Designing a minibinder against sporulation protein YqfC

Target, YqfC from Bacillota: MKGNKELLKKQRAKFKSAFVNILEIPPDIALNLPRITMLGNLQLNIENHKGITEYSDSRIRIMVTRGYLDIGGNSLVLRSVQLDEIVINGEINEIKITITG

Starting binder, 94 residues: DDDDNVLLRVRGRIRRRRDDDDDDDDERTLTITPPNIPANGRVVIEFGPDGTVTLRIIAPGTNRYVRLEFDLPVDDEDDDRVYDLTFEIRAILN

Predicted structure:
Amino acid sequence: MKGNKELLKKQRAKFKSAFVNILEIPPDIALNLPRITMLGNLQLNIENHKGITEYSDSRIRIMVTRGYLDIGGNSLVLRSVQLDEIVINGEINEIKITITG
Amino acid sequence: DDDDNVLLRVRGRIRRRRDDDDDDDDERTLTITPPNIPANGRVVIEFGPDGTVTLRIIAPGTNRYVRLEFDLPVDDEDDDRVYDLTFEIRAILN
């Protein structure tokens, strides 16, 4: 467990301010929060979303608790849209996460 | 740095405006640009309860991963600064 921080340091992450912290809040108190899984550059799976507000072959906006996601890419399609899961296929070039609060 | 081995770039940005009569929205963004994720590679992004974001970058065909946690602090002072930071995550396993 402790070795994971050394792997991070070997990646030579450069930061100029205190933007990277490790929070100690257990995940089990954070119910129904969004989870995004990217498989290569070709597929995104978004869980616990609050709906899609924009859709095109180059940009998809998905509302989530405490913010929204902007997915940028090429040939984006909604492969699946279910109650708590969205699957997007295409060439994914950018994931922009906006946290509002 | 060797750009050929960069799996993804993560750029964090905090913009806070505290004008009297304009938008007062706090906006914290994290932009992920995945230039070289291998076909079987996975990146898992999870939101935390206080606006934290956790990334797990999982090596293809394994359970090994790098975990990054981003807590994008907002200075509560009347400060309209943009804080930019960039992280490059490189392939360690080839």
């Amino acid at each position: 467990m402790k070795g994971n921080k050394e792997l991070l340091k070997k990646q030579r992450a450069k930061f100029k301010s205190a933007f990277v912290n490790i929070l100690e809040i257990p995940p089990d108190i954070a119910l129904n929060l969004p989870r995004i899984t990217m498989l290569g550059n070709l597929q995104l799976n978004i869980e616990n979303h609050k709906g899609i507000t924009e859709y095109s072959d180059s940009r998809i906006r998905i509302m989530v608790t405490r913010g929204y996601l902007d997915i940028g890419g090429n040939s984006l399609v909604l492969r699946s849209v279910q109650l708590d899961e969205i699957v997007i296929n295409g060439e994914i070039n950018e994931i922009k996460i906006t946290i509002t609060g | 740095d060797d750009d050929d081995n960069v799996l993804l770039r993560v750029r964090g940005r905090i913009r806070r405006r505290r004008d009297d009569d304009d938008d007062d929205d706090d906006e914290r963004t994290l932009t992920i640009t995945p230039p070289n994720i291998p076909a079987n590679g996975r990146v898992v992004i999870e939101f935390g309860p206080d606006g934290t974001v956790t990334l797990r970058i999982i090596a293809p065909g394994t359970n090994r991963y790098v975990r990054l946690e981003f807590d994008l602090p907002v200075d509560d002072e009347d400060d309209d600064r943009v804080y930019d930071l960039t992280f490059e995550i490189r392939a360690i396993l080839n």

The site centres on two target strands. Binder strand 2 forms backbone hydrogen bonds with target I95, I97 and I99, while binder strand 3 pairs with target P34, I36 and M38. Below, residues belong to the binder unless marked as the target's.

All structures and outcomes are computed, with changes in binding reflecting how a structure prediction rates each interface rather than any measurement. Each round makes one substitution in the template, the best design so far.

Round 1. Problem: Is V43T predicted to give a better binder than the template? Solution: No, a worse one. On strand 3, both residues hydrogen-bond through the backbone to target M38 and rest against it. However, the binder shifts, losing hydrogen bonds from P34 to target N41 and from F47 to target P34. Threonine is about valine's size, so its hydroxyl may be what suits this nonpolar spot poorly.

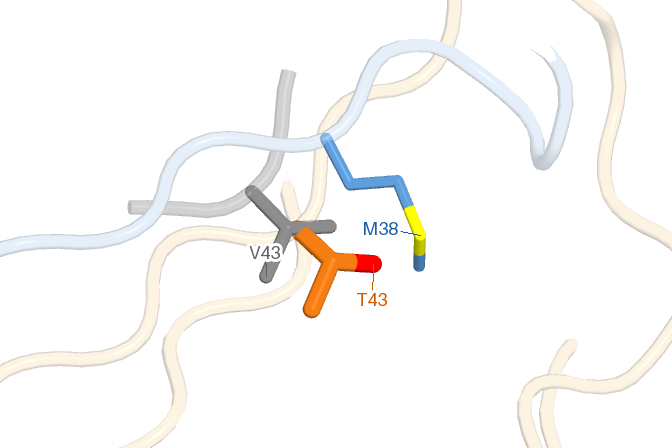
V43T beside target M38, with the old side chain gray, the new one orange and target residues blue. Here and below, any dashes link polar atoms that lie close in one sampled model; the text goes by what most predictions agree on, which may be fewer bonds.

Round 2. Problem: Is F47M expected to be beneficial, detrimental or neutral? Solution: Beneficial, and it enters the template. This strand 3 position keeps its backbone bond to target P34 and its contacts with target P34, V64 and I97, but leaves target L69 as the binder moves. Flexible methionine may fit this hydrophobic patch more comfortably than a rigid ring.

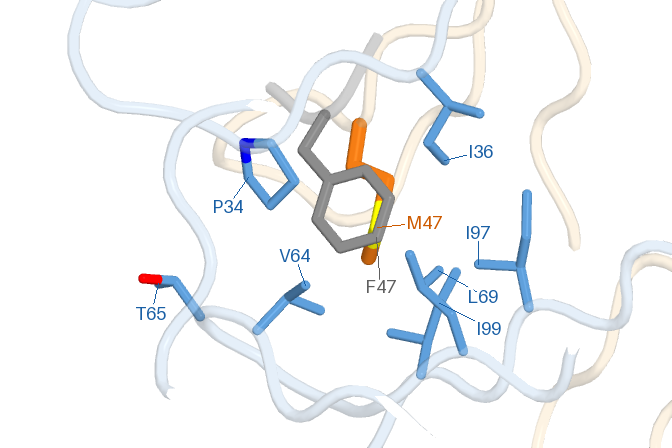
F47M among target P34, I36, V64, T65, L69, I97 and I99.

Round 3. Problem: How should V44I rank against the template in predicted binding? Solution: Level with it, so valine stays. Either strand 3 side chain lies against target R35. The binder shifts and Y83 meets target Q11, with no evident benefit.

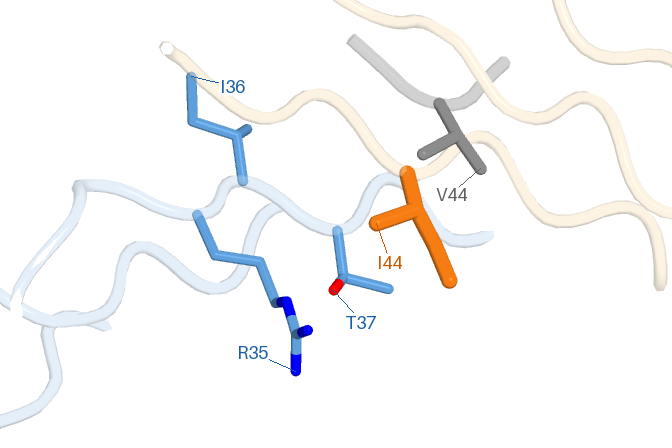
V44I near target R35, I36 and T37.

Round 4. Problem: Would T33S be expected to improve on the template? Solution: No, it is equivalent and is not kept. Threonine on strand 2 grazes target N93, and serine grazes target N93 and E94, suggesting the methyl group matters little. Lost contacts of P34 with target N93 and V43 with target M38 carry no apparent cost.

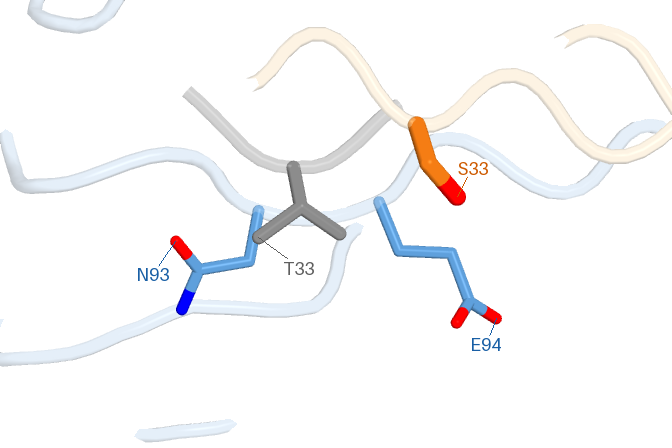
T33S beside target N93 and E94.

Round 5. Problem: Which label fits the prediction for E69T: beneficial, detrimental or neutral? Solution: Neutral, leaving the template unchanged. Glutamate on strand 5 only brushes target K16, and after a shift threonine brushes target K14. The negative charge seems dispensable.

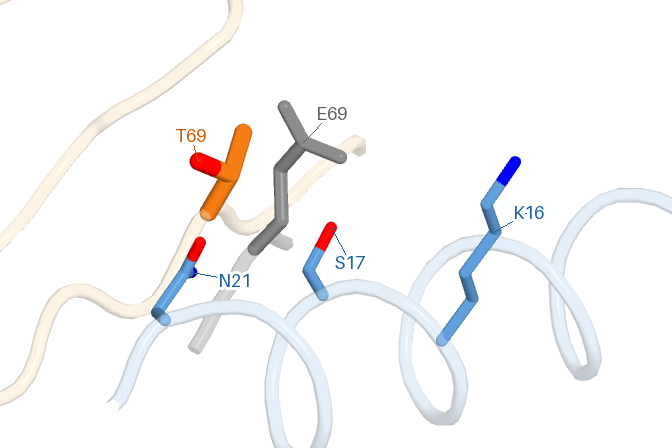
E69T with target K16, S17 and N21.

Round 6. Problem: Where does L72M stand against the template in modelled binding? Solution: Level, so leucine remains. The binder moves, but neither loop residue holds a lasting contact with the target.

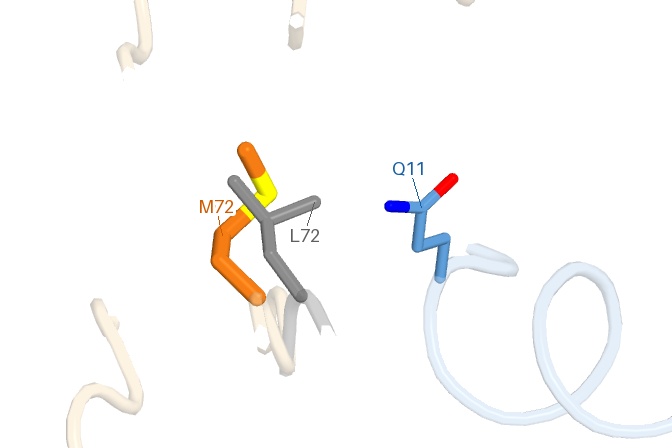
L72M near target Q11, with the old binder overlaid on the new pose.

Round 7. Problem: Is I37L predicted to make a better binder? Solution: Yes, and it joins F47M in the template. Isoleucine in this loop touches target G40, whereas leucine, in a shifted pose, also reaches target M38. Branching farther from the backbone may bring its methyl groups closer to that methionine.

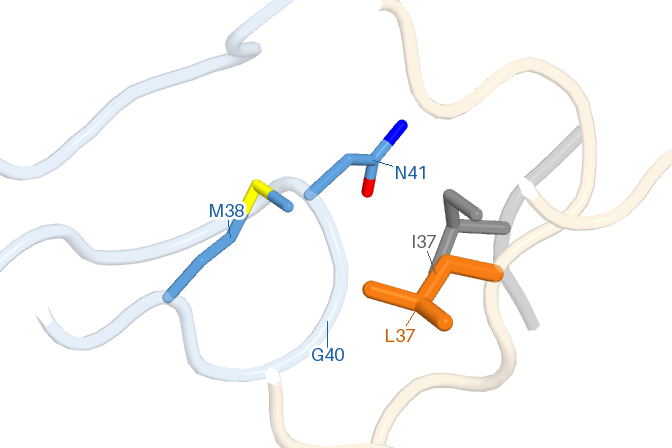
I37L beside target M38, G40 and N41.

Round 8. Problem: Is the computed effect of P73A beneficial, detrimental or neutral? Solution: Beneficial, and it is carried forward. Neither loop residue steadily touches the target, but F87 regains its starting contact with target A13. Removing proline's constraint may let the binder settle differently, though local contacts do not explain the gain.

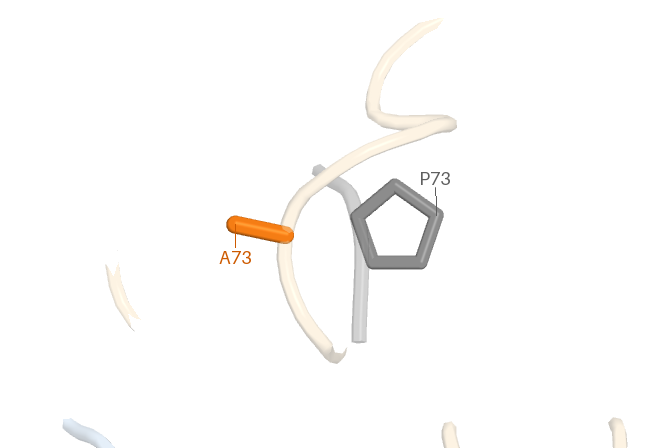
P73A, with the old binder overlaid on the new pose.

Round 9. Problem: How does V44I rank against the present template in predicted binding? Solution: Level again, and it is set aside. Both side chains lean on target R35. A shift brings D71 against target K14 and Y83 against target Q11, showing that added contacts need not improve a design.

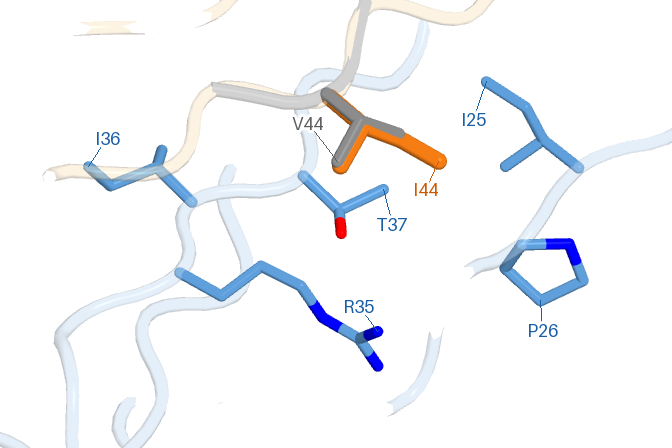
V44I with target I25, P26, R35, I36 and T37, the old binder overlaid on the new pose.

Round 10. Problem: Would V43F give a better binder in the prediction? Solution: No, a worse one. Phenylalanine keeps valine's backbone bond and packing with target M38, but the binder moves. P35 and L37 gain backbone hydrogen bonds to target N41 and V44 meets target T37, while F87 leaves target A13. Taken with V43T, this suggests the position needs a side chain both small and nonpolar.

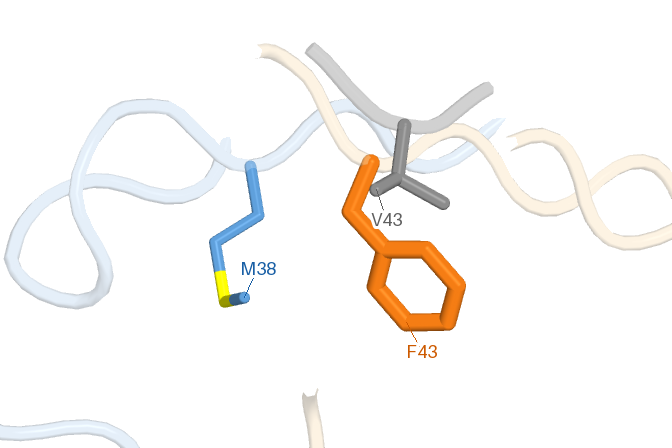
V43F beside target M38, with the old binder overlaid on the new pose.

Round 11. Problem: Is P49D predicted to be beneficial, detrimental or neutral? Solution: Neutral, so proline stays. In a shifted pose, aspartate keeps this loop's backbone hydrogen bond to target R66 but gives up proline's contact with target L33, which appears inessential.

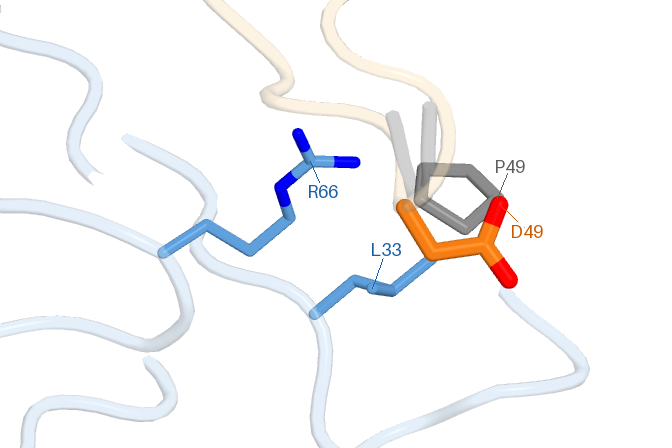
P49D near target L33 and R66, with the old binder overlaid on the new pose.

Round 12. Problem: Where does A39P fall against the template in computed binding? Solution: Level, and it is not adopted. Both residues only skim target L39 and G40, and this loop seems to tolerate proline's stiffness.

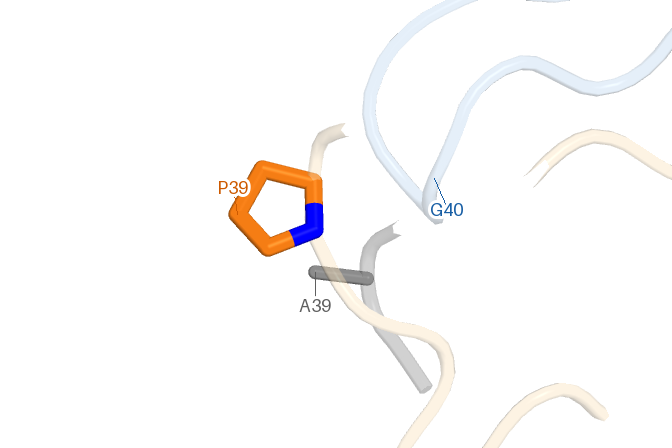
A39P beside target G40.

Round 13. Problem: Would V43T be expected to improve the present template? Solution: No, it is worse here too. The backbone bond and packing with target M38 persist, but a shift parts L37 from target M38 and G40, and R28 no longer lies against target I99. New contacts, of E27 with target Y68 and T98 and of I45 with target I95, do not compensate. Polarity again seems unwelcome.

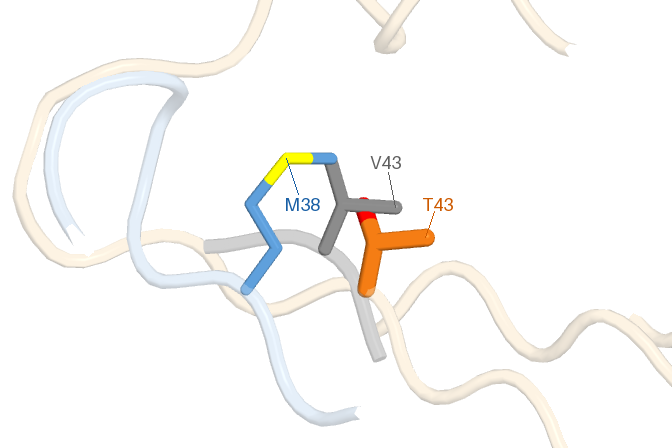
V43T next to target M38.

Round 14. Problem: Which predicted label suits D78Y: beneficial, detrimental or neutral? Solution: Detrimental. Neither loop residue has a stable target contact, so the cause is unclear. As the binder shifts, E27 meets target Y68 and T98 and P34 meets target I92, while F87 loses target A13.

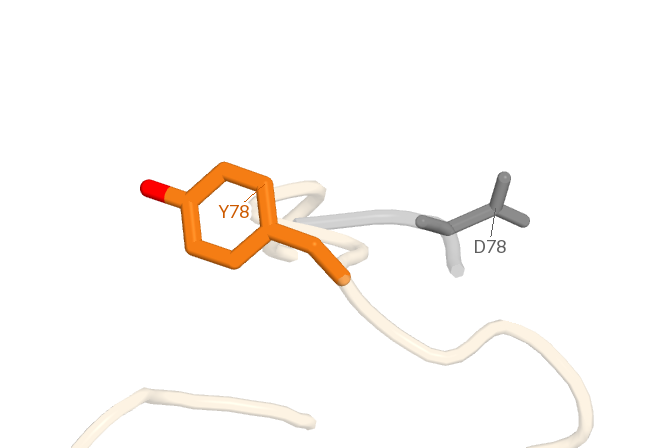
D78Y, with the old binder overlaid on the new pose.

Round 15. Problem: How should L37R rank against the template in modelled binding? Solution: Below it. Leucine nestles against target M38 and G40, whereas arginine scarcely reaches target N41. The shifted binder gains contacts elsewhere, but F87 leaves target A13. A long, charged side chain probably cannot replace leucine's nonpolar fit.

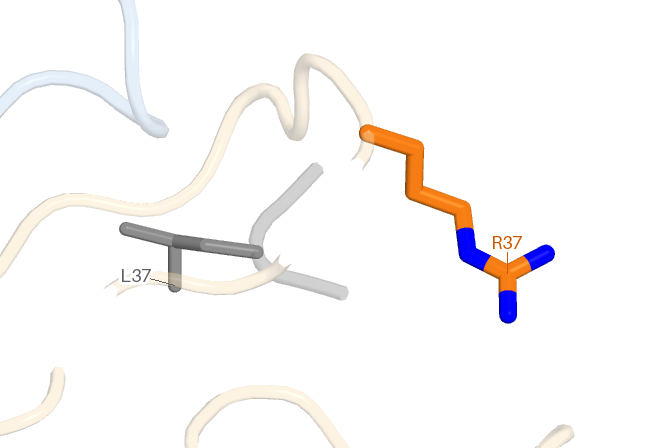
L37R, with the old binder overlaid on the new pose.

Round 16. Problem: Is F70K predicted to yield a better binder? Solution: No, a far worse one. Phenylalanine on strand 5 sits against target F15, while lysine finds no steady partner. The binder shifts, losing the packing of R28 with target I99 and L37 with target M38, although R28 also moves away from the like charge of target R66. Putting a charge in place of the ring likely disrupts a hydrophobic cluster.

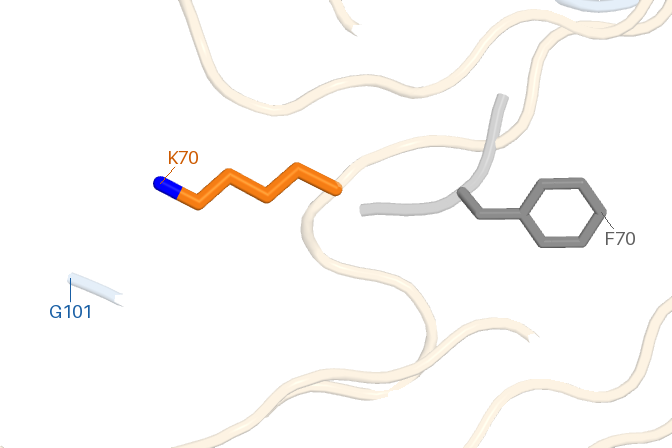
F70K with target G101, the old binder overlaid on the new pose.

Round 17. Problem: Is E46D expected to be beneficial, detrimental or neutral? Solution: Neutral, so glutamate remains. The shorter aspartate on strand 3 stops packing against target R35 but keeps the salt bridge, suggesting that charge matters more than length. Elsewhere, M47 meets target I36, and R56 nears the like charge of target R35.

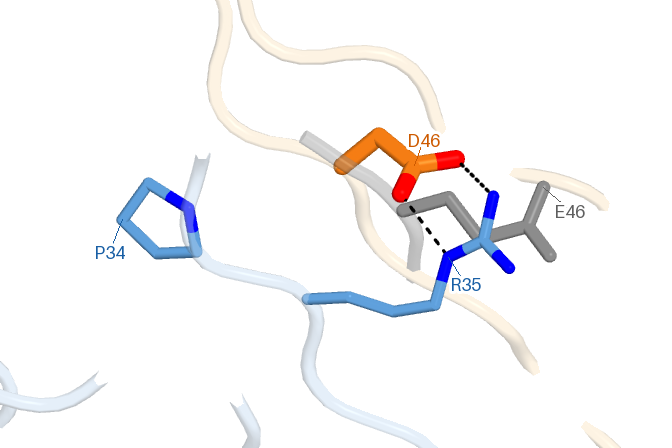
E46D beside target P34 and R35.

The best design carries F47M, I37L and P73A. It is predicted to bind far better than the start, with a confidently modelled interface.

Final sequence: DDDDNVLLRVRGRIRRRRDDDDDDDDERTLTITPPNLPANGRVVIEMGPDGTVTLRIIAPGTNRYVRLEFDLAVDDEDDDRVYDLTFEIRAILN

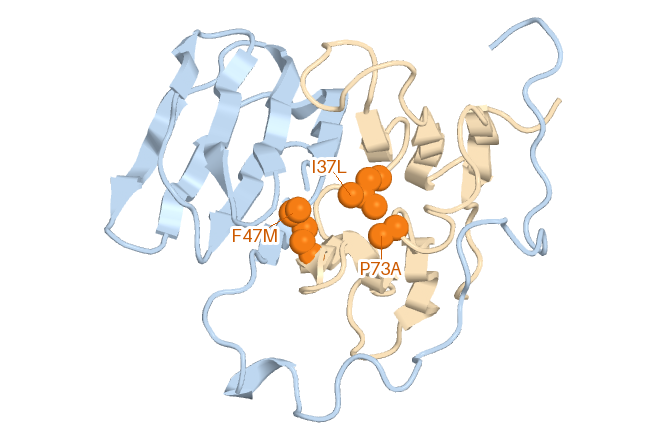
The final complex, with the target pale blue, the binder pale orange and side chains that differ from the start as orange spheres.

The predictions favor a binder that pairs its backbone with both target strands, through positions 28, 30 and 32 and positions 43, 45 and 47. On that frame they prefer methionine to phenylalanine at 47, against target P34, V64 and I97. Around target M38, they favor leucine at 37 and small, nonpolar valine at 43. They also favor keeping F70, which joins L85 and F87 around target F15. Either acidic residue at 46 and either valine or isoleucine at 44 suits target R35, and away from the interface alanine is preferred to proline at 73. They disfavor positive charge at 37 and especially at 70, polarity or bulk at 43, and tyrosine at 78.